# An antibody Fv against a DUF2188 protein

Let's begin with an antibody Fv whose VH loops, with a little help from VL, sit against the strands and loops of a DUF2188 domain-containing protein from Marinicauda pacifica. Every structure and binding change here is a computer prediction, not a measurement.

Target: MAQATARFVSPREDGSWDNKAANASRASSVHETQADAVEAAKTTLRNQGGGELSIQASNGQVREKVSVPGKQHARVLNQ

Starting Fv: VH: QVQLQQWGAGLLKPSETLSLTCGVYGESVKNYYWSWVRQPPGKRLEWIGEILHRRKPDYHPSLKSRVTISLDMSKNQFSLNLTSVTAADTAVYFCARLDYDGDTSGAPWGQGTLVTVSS VL: DIQMTQSPSFVSASVGDRVTITCRASQGIGNNLAWYQQKPGKAPKLVIYAASNLQSGVPSRFSGSGSGTEFTLTISSLQPEDFATYYCQHGSNLASFGQGTKLEIK

The predicted pose of the binder on its target:
């Protein structure tokens, strides 16, 4: 059953950035910049059929939420 | 595509150190966790541990005192050392990127290395 | 630590059968569960990720369901190439595998 897929981009104490599932304690990948982590998270969400990405600021507060469409929806909309 | 190739000695005597290396091709080791898994003959898969660049490795508690996993950025490789081996360490050893959340690069595994610890 | 218990340990089935394999976690793991297929002499191959998502290239007869502590892998119409050992694995903390379910031809 499809459920709302959510990912977070979160800062680490060492200045790097996690790309992780909302309820995971372990990151899927870790990146030197927030921008790189955001792109990795978007790629994962596209492959999972879309979902919501929460982007945290350096202080840990959610700064932005992005709705990421799945690959199939994006192509249909561009017709 | 991402491919893993592994190498190292497959025949050891008790008390020696098992040493295996896994080369990663088609992607940088930089941003992902890299794992070692073993399978004793006829038995289940056993997770040994994993490493992420710039972090201490995580190890299975039963092996923690004997295992070291290292990552070499310049060669794009990661390695396993298991000290003080016994016959109980006889297994096929695999390197892998374990992916349970849907990375399109797949979940690549090495070809496996049979390590036999003689009596 | 989180222990994974699979059932059954062994299935004898015929081509065309529907087969269901269950995996139970000792603690809640959300959807952080993968299913692997392993044939003799080969490395395991990912079949299902995030409990219910089909890995690219895996036939649609495979499906996964569940969340929290109980998960299932279903093969809707068994094919000859599906006889293998299947493992569940959690990815929350200190990954571990279930003991495996061997699926053999009857």
């Amino acid at each position: 059953m499809a459920q709302a897929t959510a990912r977070f981009v979160s800062p680490r104490e060492d200045g790097s950035w996690d790309n992780k599932a909302a309820n995971a304690s372990r990151a899927s990948s870790v990146h030197e910049t927030q921008a790189d982590a955001v792109e990795a998270a978007k790629t994962t969400l596209r492959n999972q059929g879309g979902g919501e990405l929460s982007i945290q600021a350096s202080n840990g507060q959610v700064r932005e939420k992005v709705s990421v469409p799945g690959k199939q929806h994006a192509r249909v909309l561009n017709q | 595509q991402v491919q893993l190739q592994q190498w190292g000695a497959g025949l050891l005597k008790p008390s020696e150190t098992l040493s295996l290396t896994c080369g990663v091709y088609g992607e940088s080791v930089k941003n992902y966790y890299w794992s070692w898994v073993r399978q004793p003959p006829g038995k289940r898969l056993e997770w040994i541990g994993e490493i992420l660049h710039r972090r201490k490795p995580d190890y299975h508690p039963s092996l923690k005192s004997r295992v070291t996993i290292s990552l070499d950025m310049s060669k794009n490789q990661f390695s396993l050392n298991l000290t003080s081996v016994t016959a109980a360490d006889t297994a096929v050893y695999f390197c892998a990127r374990l992916d349970y959340d849907g990375d399109t690069s797949g979940a690549p595994w090495g070809q496996g290395t049979l390590v036999t610890v003689s009596s | 630590d989180i222990q994974m218990t699979q059932s059954p340990s062994f299935v004898s089935a015929s081509v065309g059968d529907r087969v269901t394999i269950t995996c139970r976690a000792s603690q809640g793991i959300g959807n952080n569960l993968a299913w692997y297929q392993q044939k003799p002499g080969k490395a395991p191959k990912l079949v299902i990720y995030a409990a219910s998502n089909l890995q690219s290239g895996v036939p649609s007869r495979f499906s996964g369901s569940g969340s929290g502590t109980e998960f299932t892998l279903t093969i809707s119409s068994l094919q000859p190439e599906d006889f293998a050992t299947y493992y569940c694995q959690h990815g929350s903390n200190l990954a571990s595998f279930g003991q495996g379910t061997k699926l053999e031809i009857k």

Numbering runs sequentially along each chain. Binder residues carry VH or VL, and all others belong to the target.

VH N31, Y32 and L52 lie along target strand residues S29 to H31, while VH Y33, E50 and Y100 gather around the loop residue R26. VH K30, R54 and D101 form salt bridges with E32, D14 and R7, respectively, and VH R55 sits near R12. We compare each variant with the baseline, the best design so far.

## VH E50Q and D101Y

These substitutions leave computed binding about level, so we keep the start. VH Q50 hydrogen-bonds to R26 in place of a salt bridge. VH Y101 gives up R7 and S28 but rests against A21 and A24, so new packing may offset the lost charge pairs.

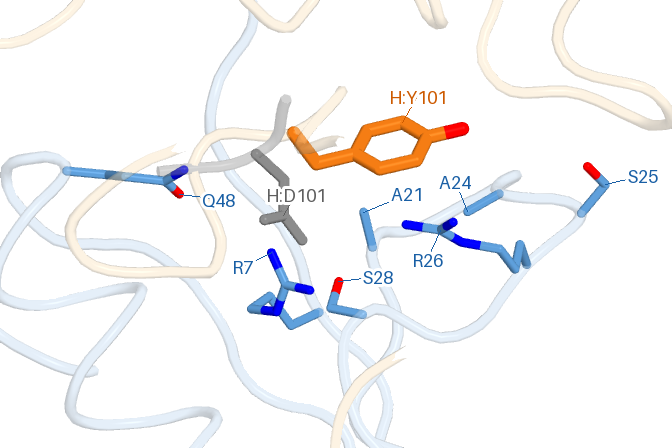
VH D101Y near target R7, A21, A24 and S28, with the old side chain gray, the new one orange and the target blue. Only one of the repeated predictions is pictured each time, with dashes for its possible hydrogen bonds; only those that persist from model to model count as bonds in the text.

## VH N31R and E50K, VL G30Y and S52D

Computed binding drops sharply with this set. The model cannot place the Fv reliably, leaving no contacts to read. A lysine at VH 50 could repel R26, but that is only a guess among four changes.

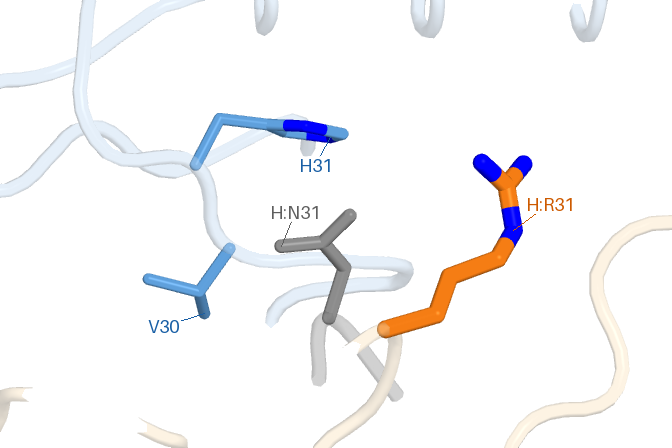
VH N31R beside target V30 and H31.

## VH Y32V and Y100F

This pair is expected to make little difference to affinity. The smaller VH V32 only grazes S29, and VH F100 still lies against R26 without the hydroxyl's hydrogen bond. New hydrogen bonds from VL to Q48 and R26 may compensate.

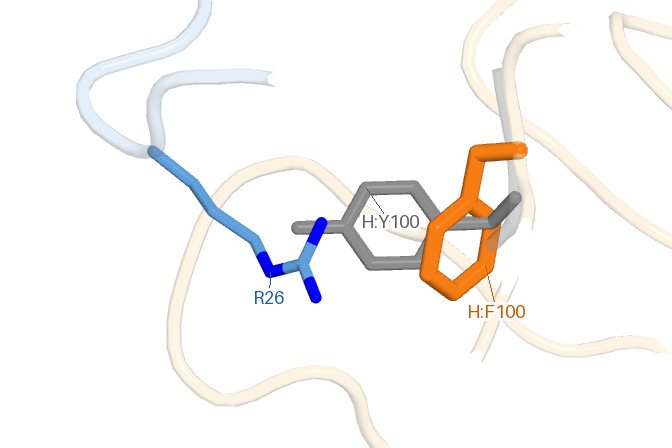
VH Y100F beside target R26.

## VL N32F

With phenylalanine here, computed binding holds steady. The asparagine in CDR-L1 skims N23 and A24, whereas the ring settles against A21 and A24. Apparently there is room for it, but that alone brings no gain.

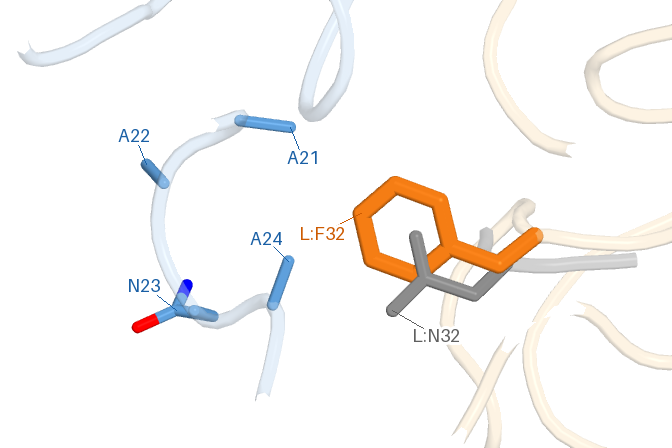
VL N32F beside target A21 to A24.

## VH R55D

Reversing this charge is expected to enhance affinity, and it gives us a new baseline. The CDR-H2 arginine sits close to target R12, positive against positive, while aspartate forms a salt bridge with it. Turning repulsion into attraction is the likely reason for the gain.

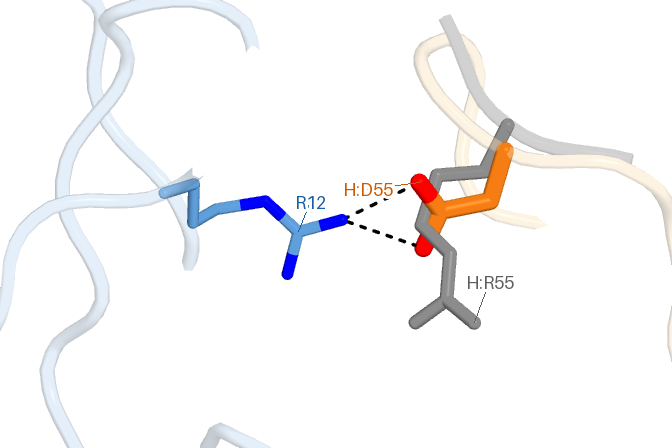
VH R55D beside target R12.

## VH Y33M

Methionine here is expected to reduce affinity greatly. The CDR-H1 tyrosine covers R26 and A27, but methionine reaches only R26, and VH N31 slips off H31. A flat ring probably supports the arginine better than a flexible chain does.

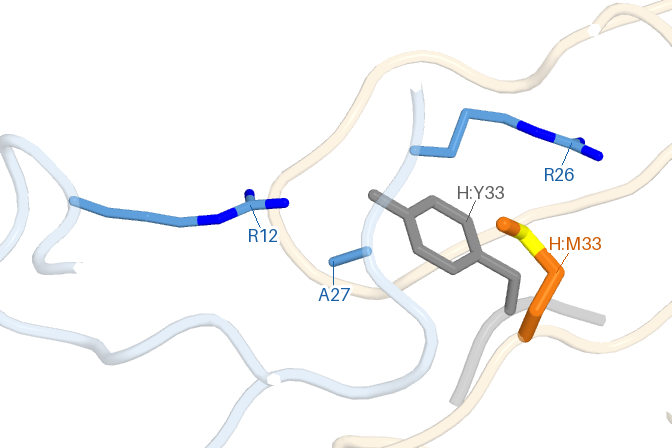
VH Y33M near target R12, R26 and A27.

## VH D101L, D103S and T104Y, VL N32M

Computed binding goes down for this variant. VH L101 loses the aspartate's bonds to R7 and S28, although VH S103 picks up both partners and VH Y104 reaches S28. VL M32 remains peripheral. The Fv shifts and VL loses its packing against helix residues N47 and Q48, which may outweigh the new bonds.

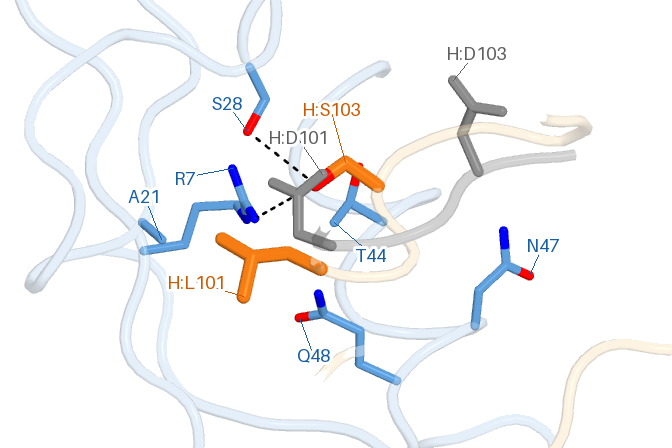
VH D101L and D103S near target R7, S28, T44 and Q48.

## VH Y32N and L52R, VL N31S and A50Y

Together these bring a steep fall in computed binding. VH R52 still touches V30 but puts positive charge near R12, and VH N32 hardly reaches S29. VL S31 makes no lasting contact, while VL Y50 stays on Q48. The Fv moves and VH N31 loses its backbone bond to V30. Repulsion is a plausible contributor, though we cannot isolate it.

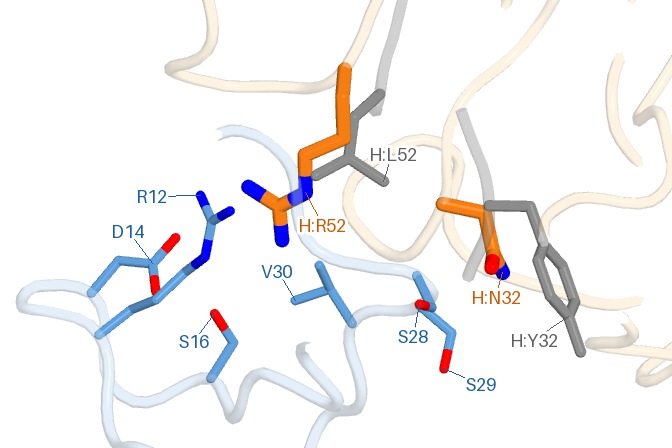
VH L52R and Y32N near target R12, S29 and V30.

## VH N31R

On its own, this substitution is expected to reduce affinity. Arginine keeps the backbone hydrogen bond to V30 but loses the asparagine's packing against H31. A compact side chain seems to fit this strand better.

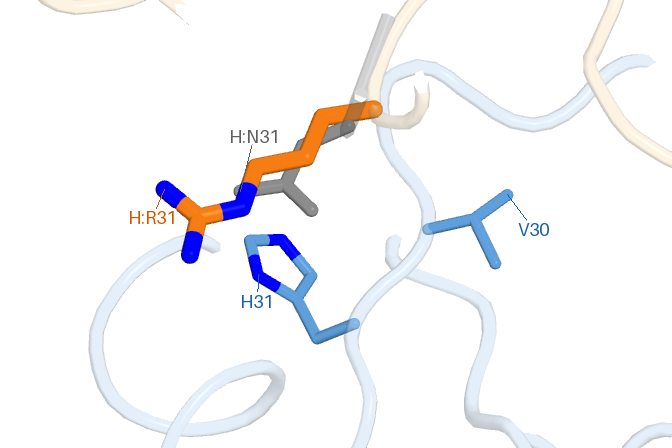
VH N31R next to target V30 and H31.

## VH R54K and D55R, VL N32G and N93G

Here computed binding declines. VH K54 lets go of S16, and the two VL glycines offer little contact. VH R55 bonds to D14 and S16, but again confronts R12 with a like charge. Losing that salt bridge probably contributes, given the earlier single substitution.

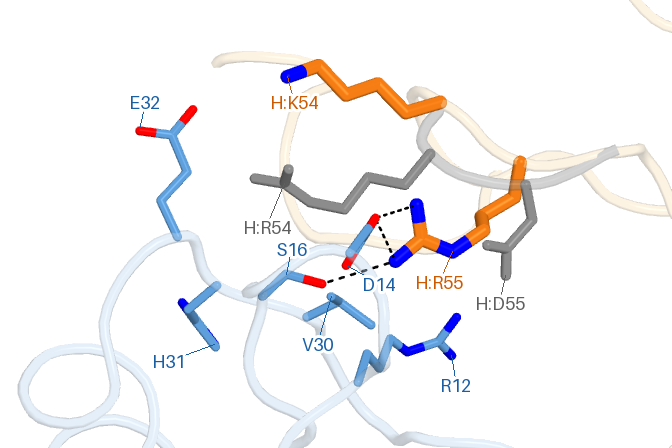
VH R54K and D55R near target R12, D14 and S16.

## VL N32W

Tryptophan leaves expected affinity essentially unchanged. Its large ring rests on A21, where asparagine makes only a glancing contact, but other VL contacts with N47 and Q48 disappear. The effects may cancel.

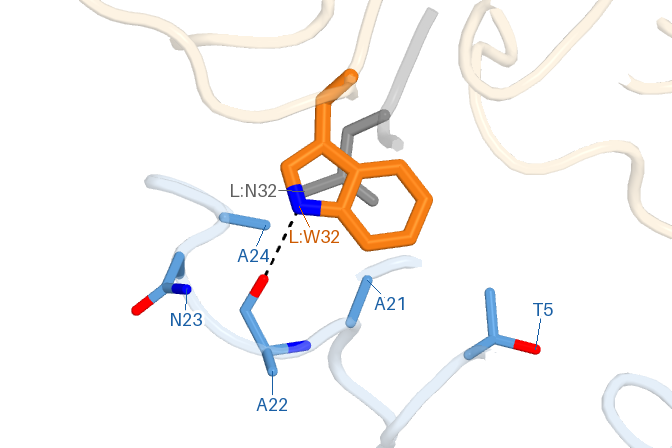
VL N32W near target T5 and A21 to A24.

## VH Y32F, Y33F and D101E, VL N31S

Conservative as they look, these substitutions are expected to reduce affinity severely. VH F32 stays on S29, but VH F33 holds R26 without A27. The longer VH E101 trades R7, S28, T44 and Q48 for A21 and A24. VL S31 makes no steady contact, and VL loses packing on the helix. No single cause can be assigned.

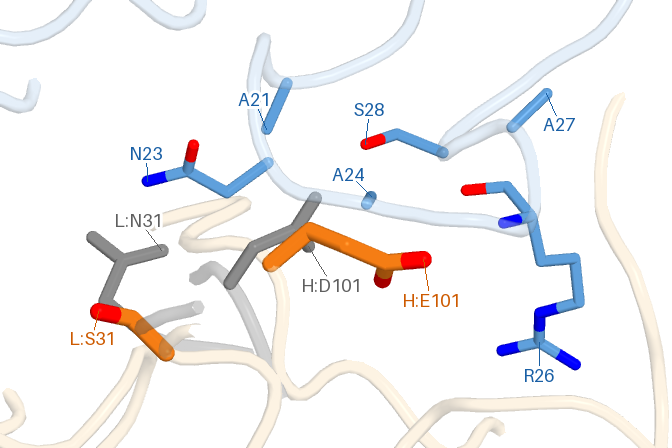
VH D101E and VL N31S near target A21, A24 and S28, with the old binder laid onto the new pose.

## VH N31Y and Y33L, VL G91S and S92G

Computed binding plunges with these four. No dependable arrangement emerges, so contacts cannot explain it. We can only note that both VH positions have already proved sensitive to single substitutions.

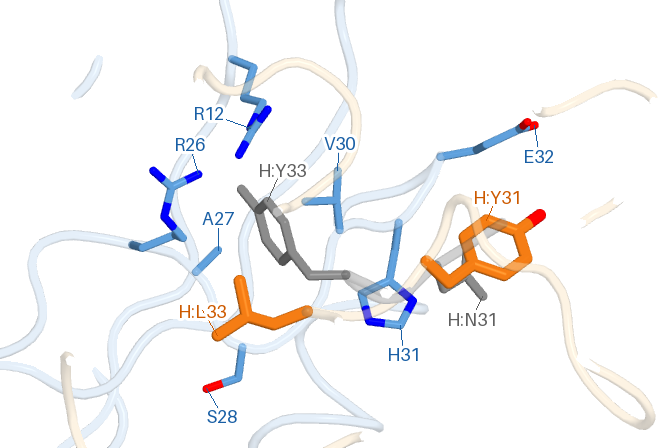
VH N31Y and Y33L near target R26, A27, V30 and H31.

## VL N93S and L94K

Computed binding goes up, and this CDR-L3 pair joins VH R55D in the baseline. VL N93 only brushes S25, whereas the smaller serine nestles against R26. Neither residue at VL 94 makes a steady contact. A closer fit around R26 may be the reason, but neither substitution is tested alone.

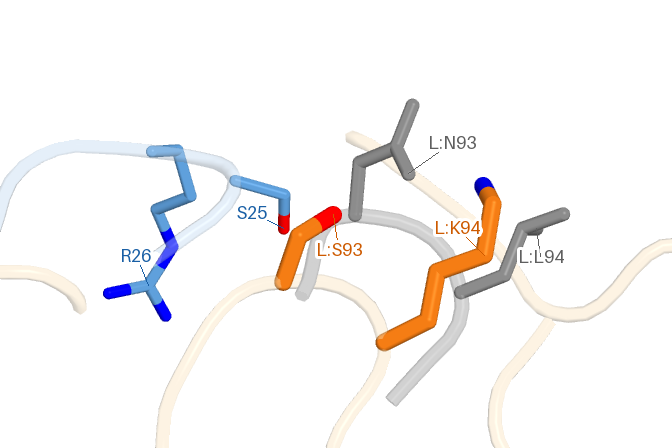
VL N93S and L94K near target S25 and R26.

## VL G30Y

This tyrosine has no clear effect on expected affinity, so the baseline stands. Glycine makes slight contact with N23, and the ring merely skirts Q3 to T5, apparently burying little surface.

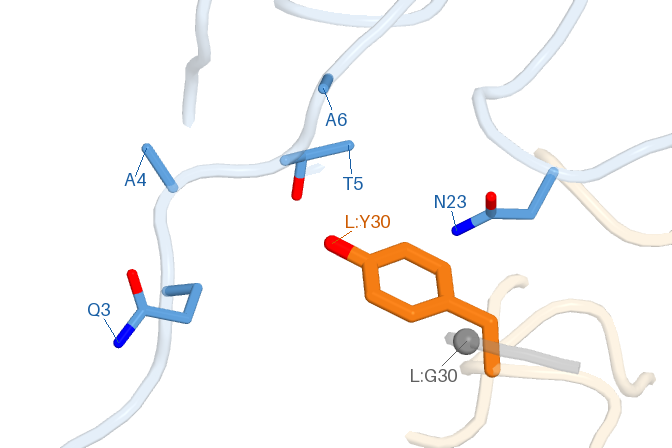
VL G30Y near target Q3 to A6 and N23.

## VH D101Y and A107P, VL G30Y and N32F

This combination is expected to enhance affinity, and we carry all four forward. VH Y101 gives up the R7 salt bridge, lies against S28 and hydrogen-bonds to its backbone. VL Y30 now packs against N23, and VL F32 against N23 and A24, where their predecessors scarcely reach. VH P107 has no steady contact, though it might stiffen CDR-H3.

Each ring has appeared before without a gain. They may cooperate here, or the proline may matter, and we cannot tell which.

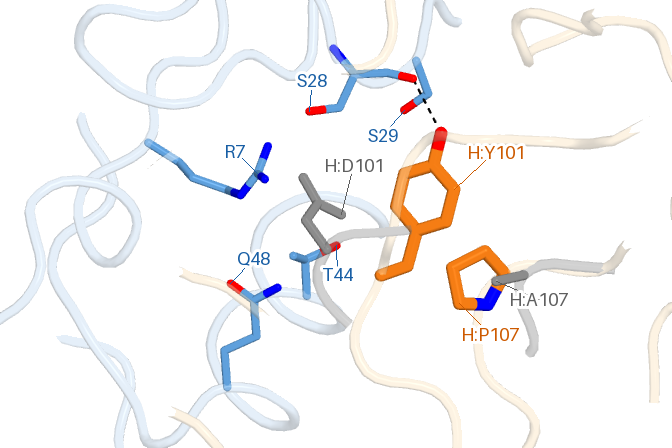
VH D101Y and A107P near target R7, S28 and Q48.

## VH Y33L

Leucine sends computed binding far down. It still touches R26, but the Fv shifts, breaking the VH D99 salt bridge to R26 and the VH Y101 hydrogen bond to S28. As with methionine, simply touching R26 seems insufficient, and the tyrosine may hold its neighbors in position.

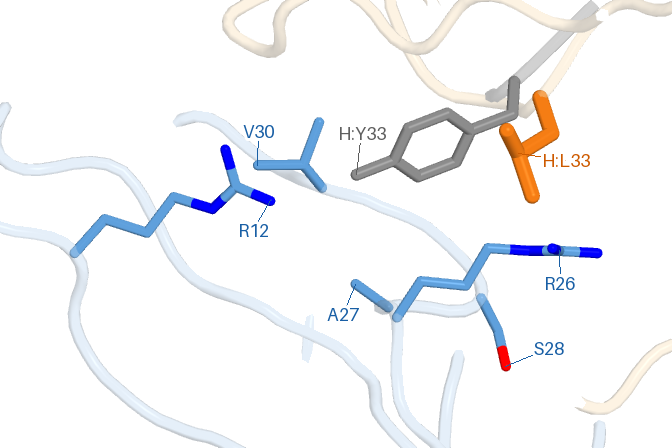
VH Y33L near target R26, A27 and S28.

## VH N31M and VL N31I

These two are expected to reduce affinity. VH M31 keeps the backbone bond to V30 but loses packing against V30 and H31, much as arginine loses H31. VL I31 gains A4, while VL Y30 leaves N23. Either substitution could contribute.

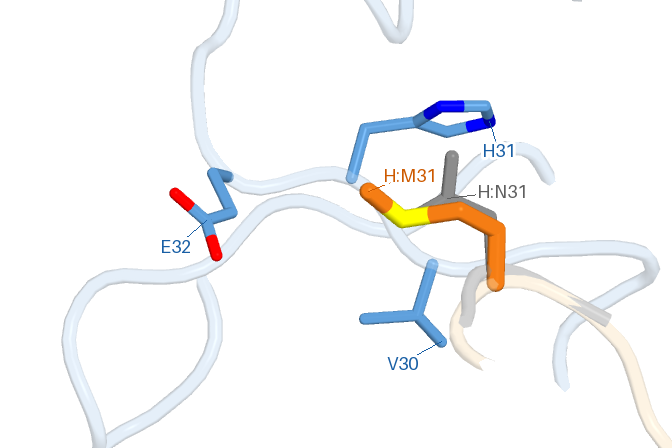
VH N31M beside target V30, H31 and E32.

## What this target wants

The best design carries VH R55D, D101Y and A107P with VL G30Y, N32F, N93S and L94K. Its computed binding is far above the start's, and its interface is confidently modelled.

Final Fv: VH: QVQLQQWGAGLLKPSETLSLTCGVYGESVKNYYWSWVRQPPGKRLEWIGEILHRDKPDYHPSLKSRVTISLDMSKNQFSLNLTSVTAADTAVYFCARLDYYGDTSGPPWGQGTLVTVSS VL: DIQMTQSPSFVSASVGDRVTITCRASQGIYNFLAWYQQKPGKAPKLVIYAASNLQSGVPSRFSGSGSGTEFTLTISSLQPEDFATYYCQHGSSKASFGQGTKLEIK

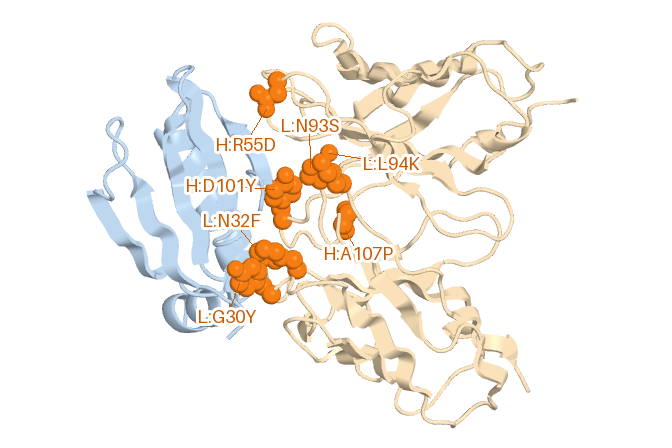
The final complex, with the target pale blue, the binder pale orange and the changed side chains as orange spheres.

The predictions favor a pocket around target R26, with tyrosine at VH 33, acids at VH 50 and 99, and serine at VL 93 alongside VL K94. Along the target strand, they favor a compact asparagine at VH 31 and keeping leucine at VH 52. Charges should be complementary, with VH D55 facing R12 and VH K30 and R54 facing E32. Aromatic rings at VH 101, VL 30 and VL 32 are favored as a group with VH P107, covering S28, N23 and A24.

The predictions argue against replacing VH Y33, enlarging VH N31 or bringing positive charge near R12. They also suggest that one extra ring at the edge achieves little by itself.